Side-chain swaps in an antibody Fv against a Pseudomonas carrier domain-containing protein

The starting design is an antibody Fv modelled against a carrier domain-containing protein from Pseudomonas, with both of its chains touching the target. All structures are computed, and every statement about binding is a prediction from them, not a measurement.

Target: MLEDTLKADITADYTAWIEEALENPVAQDENFLDVGGNSMIALELNKRLRKKYDIEVSIEKLFNKSIADAINHSLNQ

Starting design: VH: QVQLQQSGAELVKPGASVKLSCKASGYDFTEGKINWVRQRPEQGLEWIGWIYPADGDTQYNEKFKGKATLTTDTSSSTAYMQLSRLTSEDSAVYFCARRYILPVNDYWGQGTLVTVSA VL: DIVMTQSPATLSVTPGDRVSLSCRASQSVRAWLHWYQQKSHESPRLLIKYASAPESGIPSRFSGSGSGSDFTLSINSVEPEDVGVYYCQNTYGEPLTFGAGTKLELK

Computed backbone of the complex, before any changes:
Amino acid sequence: MLEDTLKADITADYTAWIEEALENPVAQDENFLDVGGNSMIALELNKRLRKKYDIEVSIEKLFNKSIADAINHSLNQ
Amino acid sequence: QVQLQQSGAELVKPGASVKLSCKASGYDFTEGKINWVRQRPEQGLEWIGWIYPADGDTQYNEKFKGKATLTTDTSSSTAYMQLSRLTSEDSAVYFCARRYILPVNDYWGQGTLVTVSA
Amino acid sequence: DIVMTQSPATLSVTPGDRVSLSCRASQSVRAWLHWYQQKSHESPRLLIKYASAPESGIPSRFSGSGSGSDFTLSINSVEPEDVGVYYCQNTYGEPLTFGAGTKLELK
Repeated sequence: MLEDTLKADITADYTAWIEEALENPVAQDENFLDVGGNSMIALELNKRLRKKYDIEVSIEKLFNKSIADAINHSLNQ
Repeated sequence: QVQLQQSGAELVKPGASVKLSCKASGYDFTEGKINWVRQRPEQGLEWIGWIYPADGDTQYNEKFKGKATLTTDTSSSTAYMQLSRLTSEDSAVYFCARRYILPVNDYWGQGTLVTVSA
Repeated sequence: DIVMTQSPATLSVTPGDRVSLSCRASQSVRAWLHWYQQKSHESPRLLIKYASAPESGIPSRFSGSGSGSDFTLSINSVEPEDVGVYYCQNTYGEPLTFGAGTKLELK
């Protein structure tokens, strides 16, 4: 099982990247689509995740769960 | 079992180029990255860069830009590093290492000795 | 660049000794710090990942601690086969820098 501190670091980076793309603050407990995300941003974020962390987020989870839950799902798979 | 098999030792003259190989087996070569690391006796381990075989993306330590060029051949599961314009400063052992999930090197090749001598 | 500073450069020990190797980062790397062991004429081997998680198959006498910028590799009872050089590596940010290493040798 991945340690909670690693999950927190990855989630914080991902949230910051969403804020960068949308130019608005975002909380981890919000849903990606609700804050203005879209499929093109999601694909770009997966490129960044793959580059830095060698992981991807399920786009289905990202659209249907909170940002934090989507990341957690990917780290526990 | 994961294995990275590197090409044999090279003895080359200053100004030449050399192309080192790192053949991967025991996992899906396209699912991870290959790091390259230089080891000179007096300076320890130096990260050169990585390559992602799935799309050919690379990242280089700025120190090695222009010196090292990373490529792959996914049909043979082989990563390559070309070192150009060699000088005595480039004499070292060169390792490849797998980065599979999360950025850490879990399996290492045996290393390739490059000796640059007039 | 994040500079990784290891100390001491060389540590002379007797089998059974408890030892600690230090690695300090010039800025926080959070927990993205890894330890490798390199025995003479061998390639490096991953010992501890993410500051404190042992890699599979690593003897329990090896442990890691720390976070942020100050990290320790501990060997609670050194064995003769532990002779070698120990490197820490940052993977929080690029370049993915290594420390200069600590050489562990027998007296």

Binder residues are marked HC (heavy chain) or LC (light chain), and unmarked residues are the target's. Numbering is sequential along each chain, not by an antibody scheme.

The HC covers a helix end, R50 to Y53, and the loop residue D54. HC K33 and HC R99 form salt bridges with D54, while HC W50 and HC D57 meet K51. HC L102 and HC P103, in CDR-H3, rest on Y53. LC R30, LC W32 and LC Y50 lie along the helix carrying L6, D9 and I10. Each variant is built on and compared with the reference, the best design so far.

(1) With HC L102Q, the binder likely ranks far below the reference. The leucine rests on L2 and Y53, and its backbone hydrogen-bonds to Y53 and D54. The variant yields no reliable pose, plausibly because a polar amide suits this hydrophobic spot poorly.

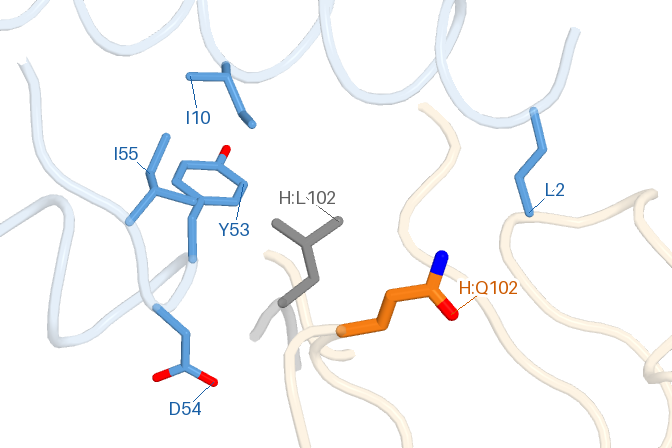
HC L102Q near target L2, Y53 and D54, with the old side chain gray, the new one orange and target residues blue. Dashes in these pictures mark polar contacts in a single prediction; the text counts only contacts that most of the models share.

(2) The swap is HC R99M, and the predicted outcome is a large loss of affinity. The arginine pairs with D54 and hydrogen-bonds to the backbone of K51 and K52. Methionine offers neither charge nor side-chain donors, which may explain why no convincing complex emerges.

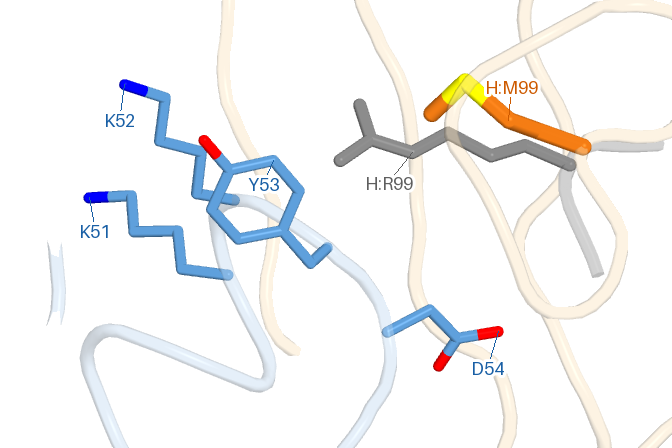
HC R99M with target K51, K52, Y53 and D54.

(3) For the LC A31I variant, predicted affinity stays about level. Isoleucine packs against L6 and D9, which alanine only grazes, and a little packing appears elsewhere. LC R30 also comes close to the like-charged K52, perhaps offsetting this. The swap is not kept.

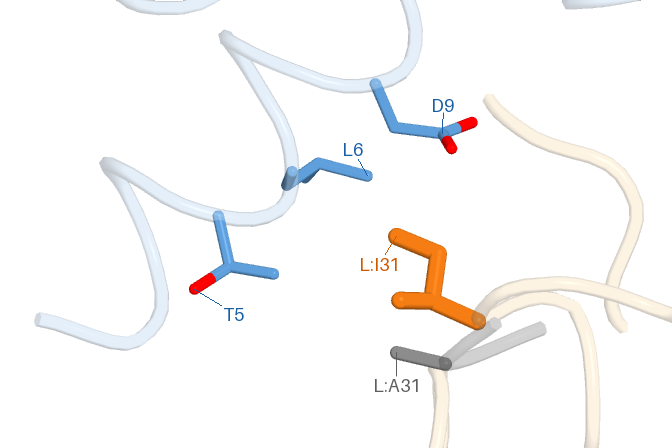
LC A31I with target T5, L6 and D9.

(4) According to the prediction, the variant with LC R30Y and LC W32R binds far worse than the reference. The swaps remove a salt bridge to D9 and an indole that hydrogen-bonds to D9 while covering L6, I10 and Y53. The pose becomes uncertain, and either swap could be responsible.

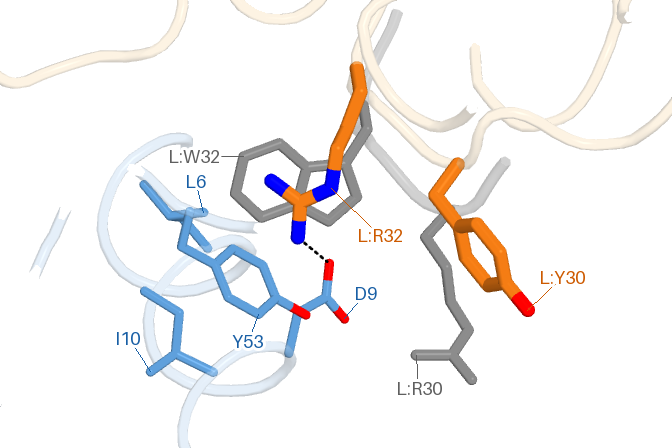
LC R30Y and LC W32R with target L6, D9, I10 and Y53.

(5) In the model, HC K33R seems unfavorable to binding. Arginine keeps the lysine's bonds to D54 and the R50 backbone. However, the salt bridges from HC D57 to K51 and from LC R30 to D9 disappear, despite new hydrogen bonds to D9. The bulkier group may shift how the Fv sits.

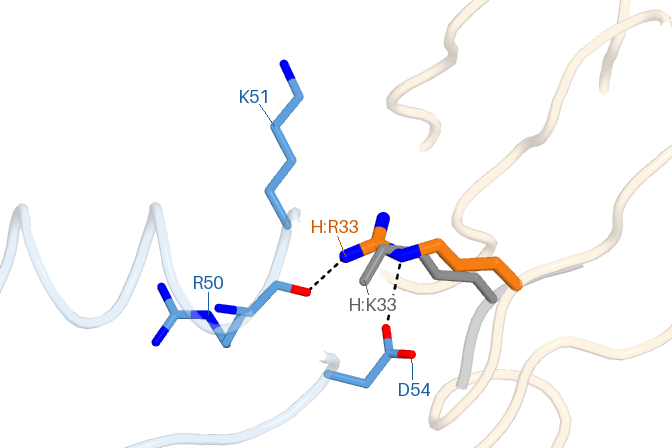
HC K33R with target R50, K51 and D54.

(6) With HC W50R, HC Y52R and LC Y50F, the binder likely ranks far below the reference, and its placement is unresolved. Originally HC W50 leans on K51, HC Y52 brushes R50 and LC Y50 touches L6. Arginines facing R50 and K51 could be repelled, though no swap is isolated.

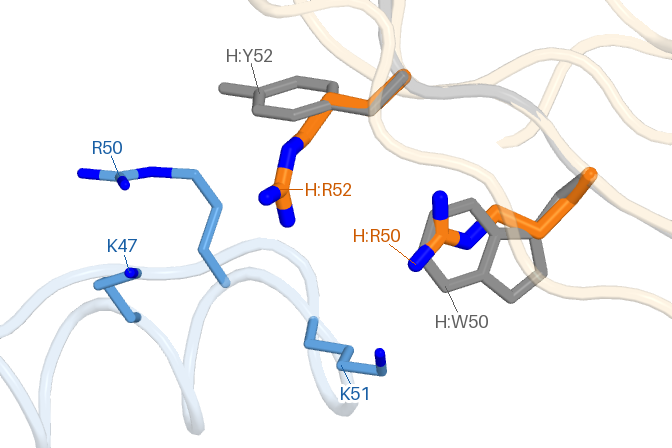
HC W50R and HC Y52R, laid onto the earlier design's pose, with target K47, R50 and K51.

(7) The swaps are HC K33Q and HC Y100R, and the predicted outcome is a loss of affinity. The glutamine bonds to the backbone of K51 instead of R50 and cannot form a salt bridge with D54. HC R99 loses D54 too. The new arginine, replacing a tyrosine with no stable contact, scarcely reaches D54 and apparently cannot compensate.

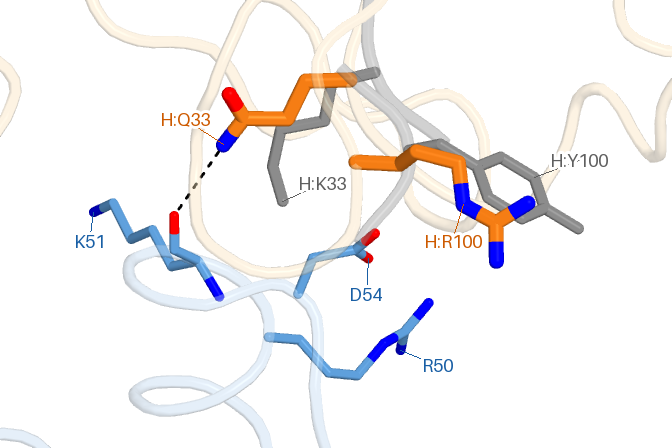
HC K33Q and HC Y100R with target R50, K51 and D54.

(8) For the variant with HC K33F, HC Y100D and HC L102Y, predicted affinity falls sharply, with no dependable pose. D54 loses a positive partner, an acid is introduced nearby, and a larger ring replaces the leucine on Y53. Any of these could contribute.

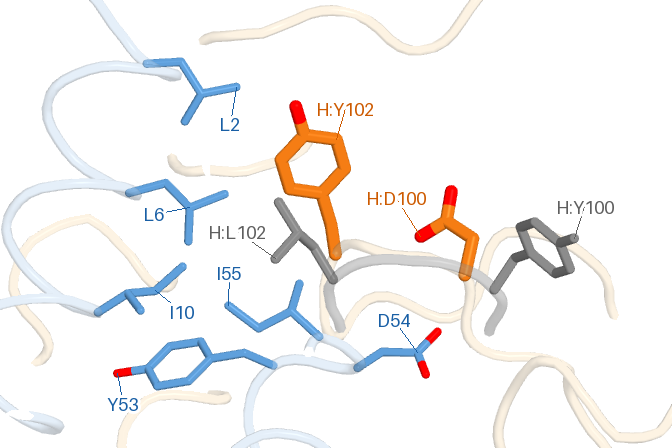
HC L102Y and HC Y100D with target L2, Y53, D54 and I55.

(9) According to the prediction, HC Y100K binds about as well as the reference and is not kept. The tyrosine has no lasting target contact, and lysine only skims D54. This tolerance of a positive charge points to HC K33Q as the likelier cause in variant 7.

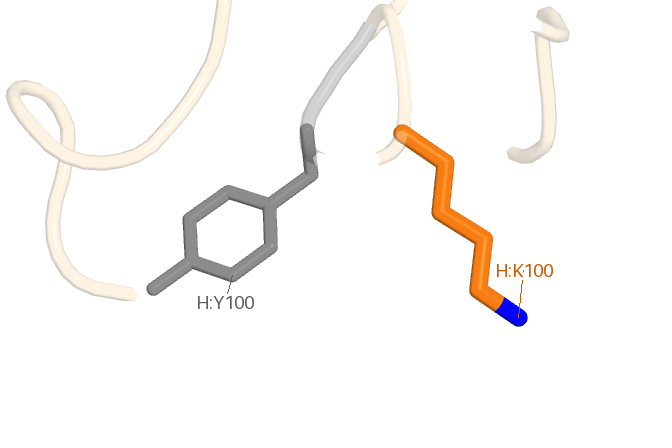
HC Y100K, with no target residue close enough to be drawn.

(10) In the model, HC P103Q seems favorable to binding, and the variant becomes the reference. Proline packs on Y53, whereas glutamine hydrogen-bonds to the K52 backbone and, through its own backbone, to D54. Proline lacks a backbone NH, so the swap plausibly supplies missing donors. K51 also gains a backbone bond from HC K33, packing from HC Y52 and a salt bridge from HC D55.

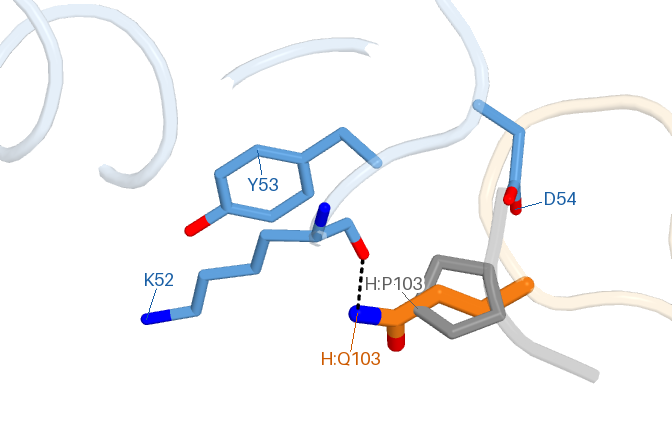
HC P103Q with target K52, Y53 and D54.

(11) With HC I101Y and LC P54L, the binder likely ranks above the reference, and both are carried forward. The isoleucine only brushes Y53, D54 and I55, while the tyrosine settles against the hydrophobic I55. LC position 54 has no steady target contact before or after. The ring is the more obvious explanation, but it is not tested alone.

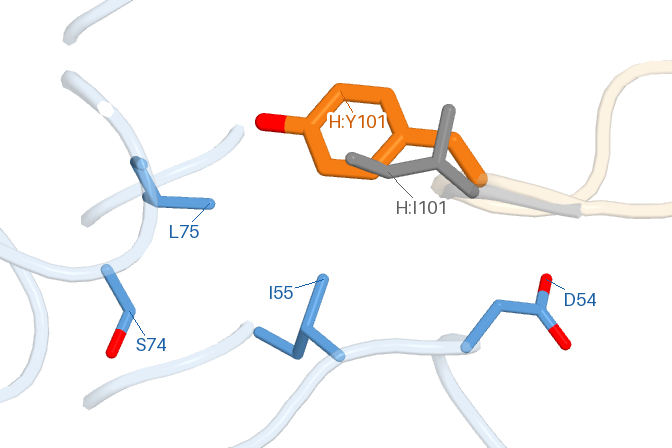
HC I101Y with target D54, I55, S74 and L75.

(12) The swaps are HC L102Y and LC R30A, and the predicted outcome is a large loss of affinity. The leucine by now packs on I55 and L75. Tyrosine keeps these and adds I10, but loses the backbone bond to D54. Alanine gives up the D9 salt bridge and T5 packing, and the K51 contacts gained in variant 10 vanish. The effects of the two swaps cannot be separated.

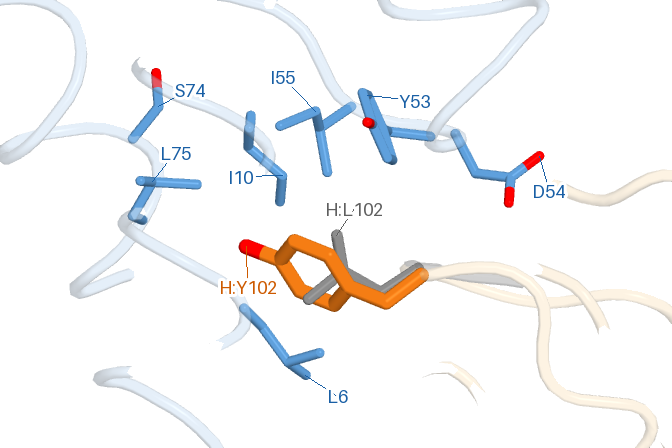
HC L102Y with target I10, Y53, D54, I55 and L75.

(13) For the variant with HC Y52G, HC Y100Q and LC S52N, predicted affinity falls steeply. Glycine removes the ring lying against K51, and the salt bridge from HC D55 to K51 goes too. The other two positions have little or no target contact in either form, making the glycine the likeliest cause, by inference only.

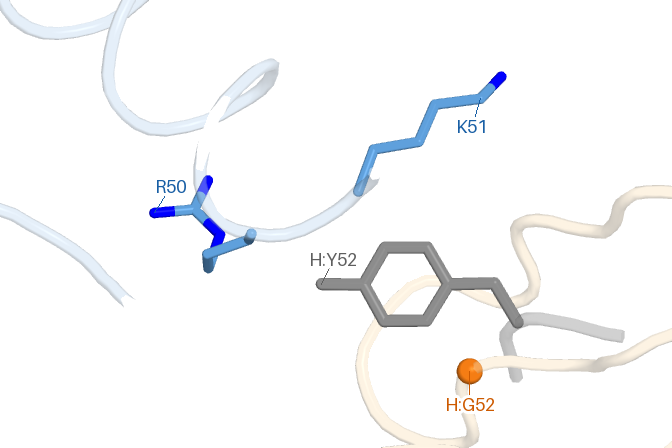
HC Y52G with target R50 and K51.

(14) According to the prediction, HC Y100F binds much like the reference, which stays in place. Either ring only grazes D54, so the hydroxyl appears dispensable.

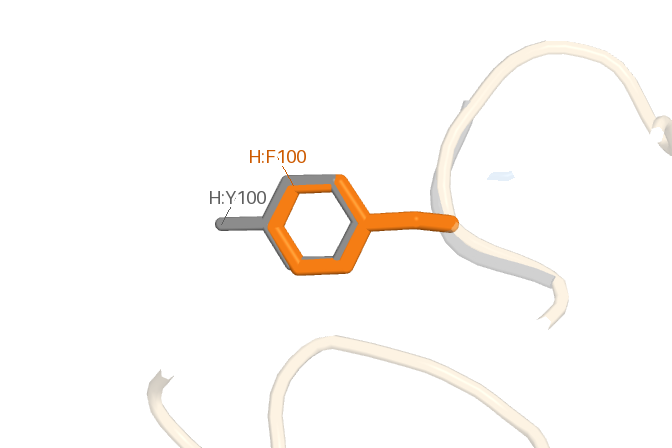
HC Y100F, with no target residue close enough to be drawn.

(15) In the model, HC R99N seems strongly unfavorable to binding. The short, neutral asparagine hardly reaches D54 and loses the backbone bonds to K51 and K52. HC K33 also loses its hold on R50 and D54. Together with variant 2, this suggests the site needs arginine's combination of reach, charge and donors.

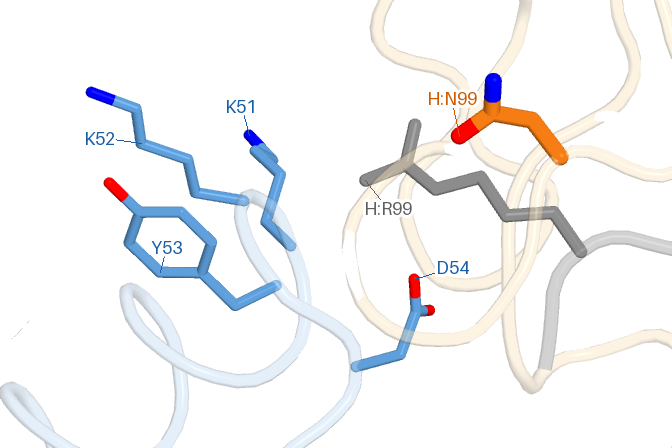
HC R99N with target K51, K52, Y53 and D54.

(16) With HC N105L, LC Y50W and LC L96P, the binder likely ranks above the reference, and all three are kept. Only LC position 50 touches the target, where tryptophan offers L6 a broader surface than tyrosine. At K51, HC D57 gains packing, while the HC W50 packing and HC K33 backbone bond are lost. These contacts do not show which swap helps.

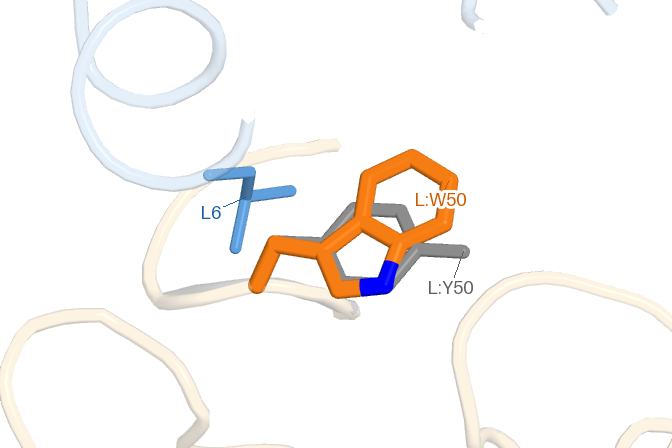
LC Y50W with target L6.

(17) The swap is HC W50Y, and the predicted outcome is essentially unchanged affinity. Tryptophan is now only marginally in touch with K51, as is tyrosine. HC D57 loses its packing on K51 at no evident cost. The reference stands.

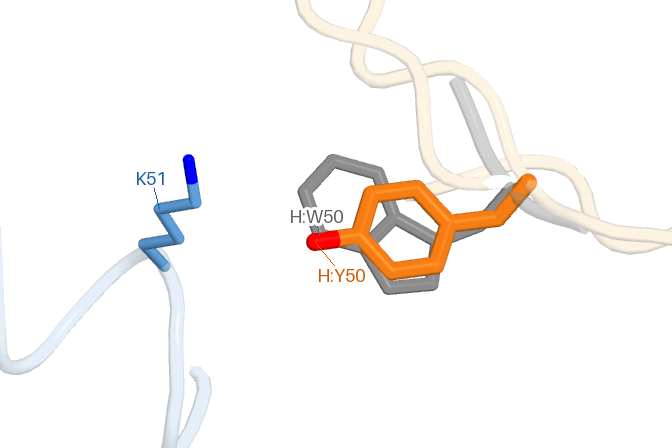
HC W50Y with target K51.

The best design is variant 16, carrying HC I101Y, HC P103Q, HC N105L, LC Y50W, LC P54L and LC L96P. It is predicted to bind far better than the starting design, through a confidently modelled interface.

Final design: VH: QVQLQQSGAELVKPGASVKLSCKASGYDFTEGKINWVRQRPEQGLEWIGWIYPADGDTQYNEKFKGKATLTTDTSSSTAYMQLSRLTSEDSAVYFCARRYYLQVLDYWGQGTLVTVSA VL: DIVMTQSPATLSVTPGDRVSLSCRASQSVRAWLHWYQQKSHESPRLLIKWASALESGIPSRFSGSGSGSDFTLSINSVEPEDVGVYYCQNTYGEPPTFGAGTKLELK

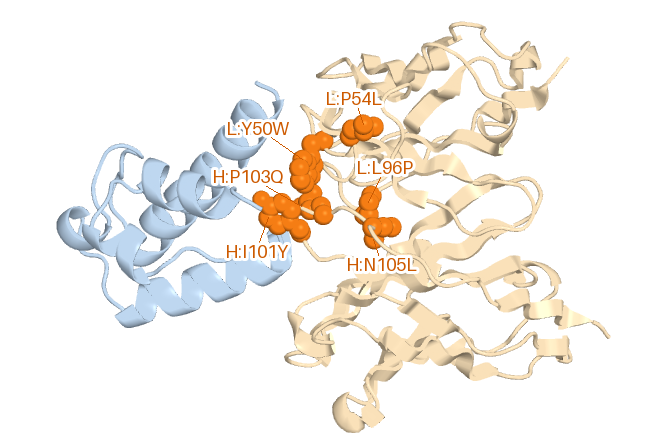
The whole final complex, with the target pale blue, the binder pale orange and side chains that differ from the start as orange spheres.

Against this target, the predictions favor positive charge and hydrogen-bond donors at D54 and the exposed backbone of R50 to K52, supplied by HC K33, HC R99 and HC Q103. K51 suits an aromatic ring at HC Y52 and acids at HC D55 and HC D57. The hydrophobic I55 and L75 suit leucine at HC 102 and, less certainly, tyrosine at HC 101. On the other helix, the favored design pairs D9 with LC R30, covers L6, I10 and Y53 with LC W32, and sets LC W50 against L6, though these are tested only in combination.

The predictions argue against neutral replacements for HC R99, arginine at HC 33 and glutamine at HC 102. Combined swaps also caution against losing the HC K33 charge or the HC Y52 ring, and against basic residues facing R50 and K51. The single swaps tried at HC 100, HC 50 and LC 31 make little predicted difference.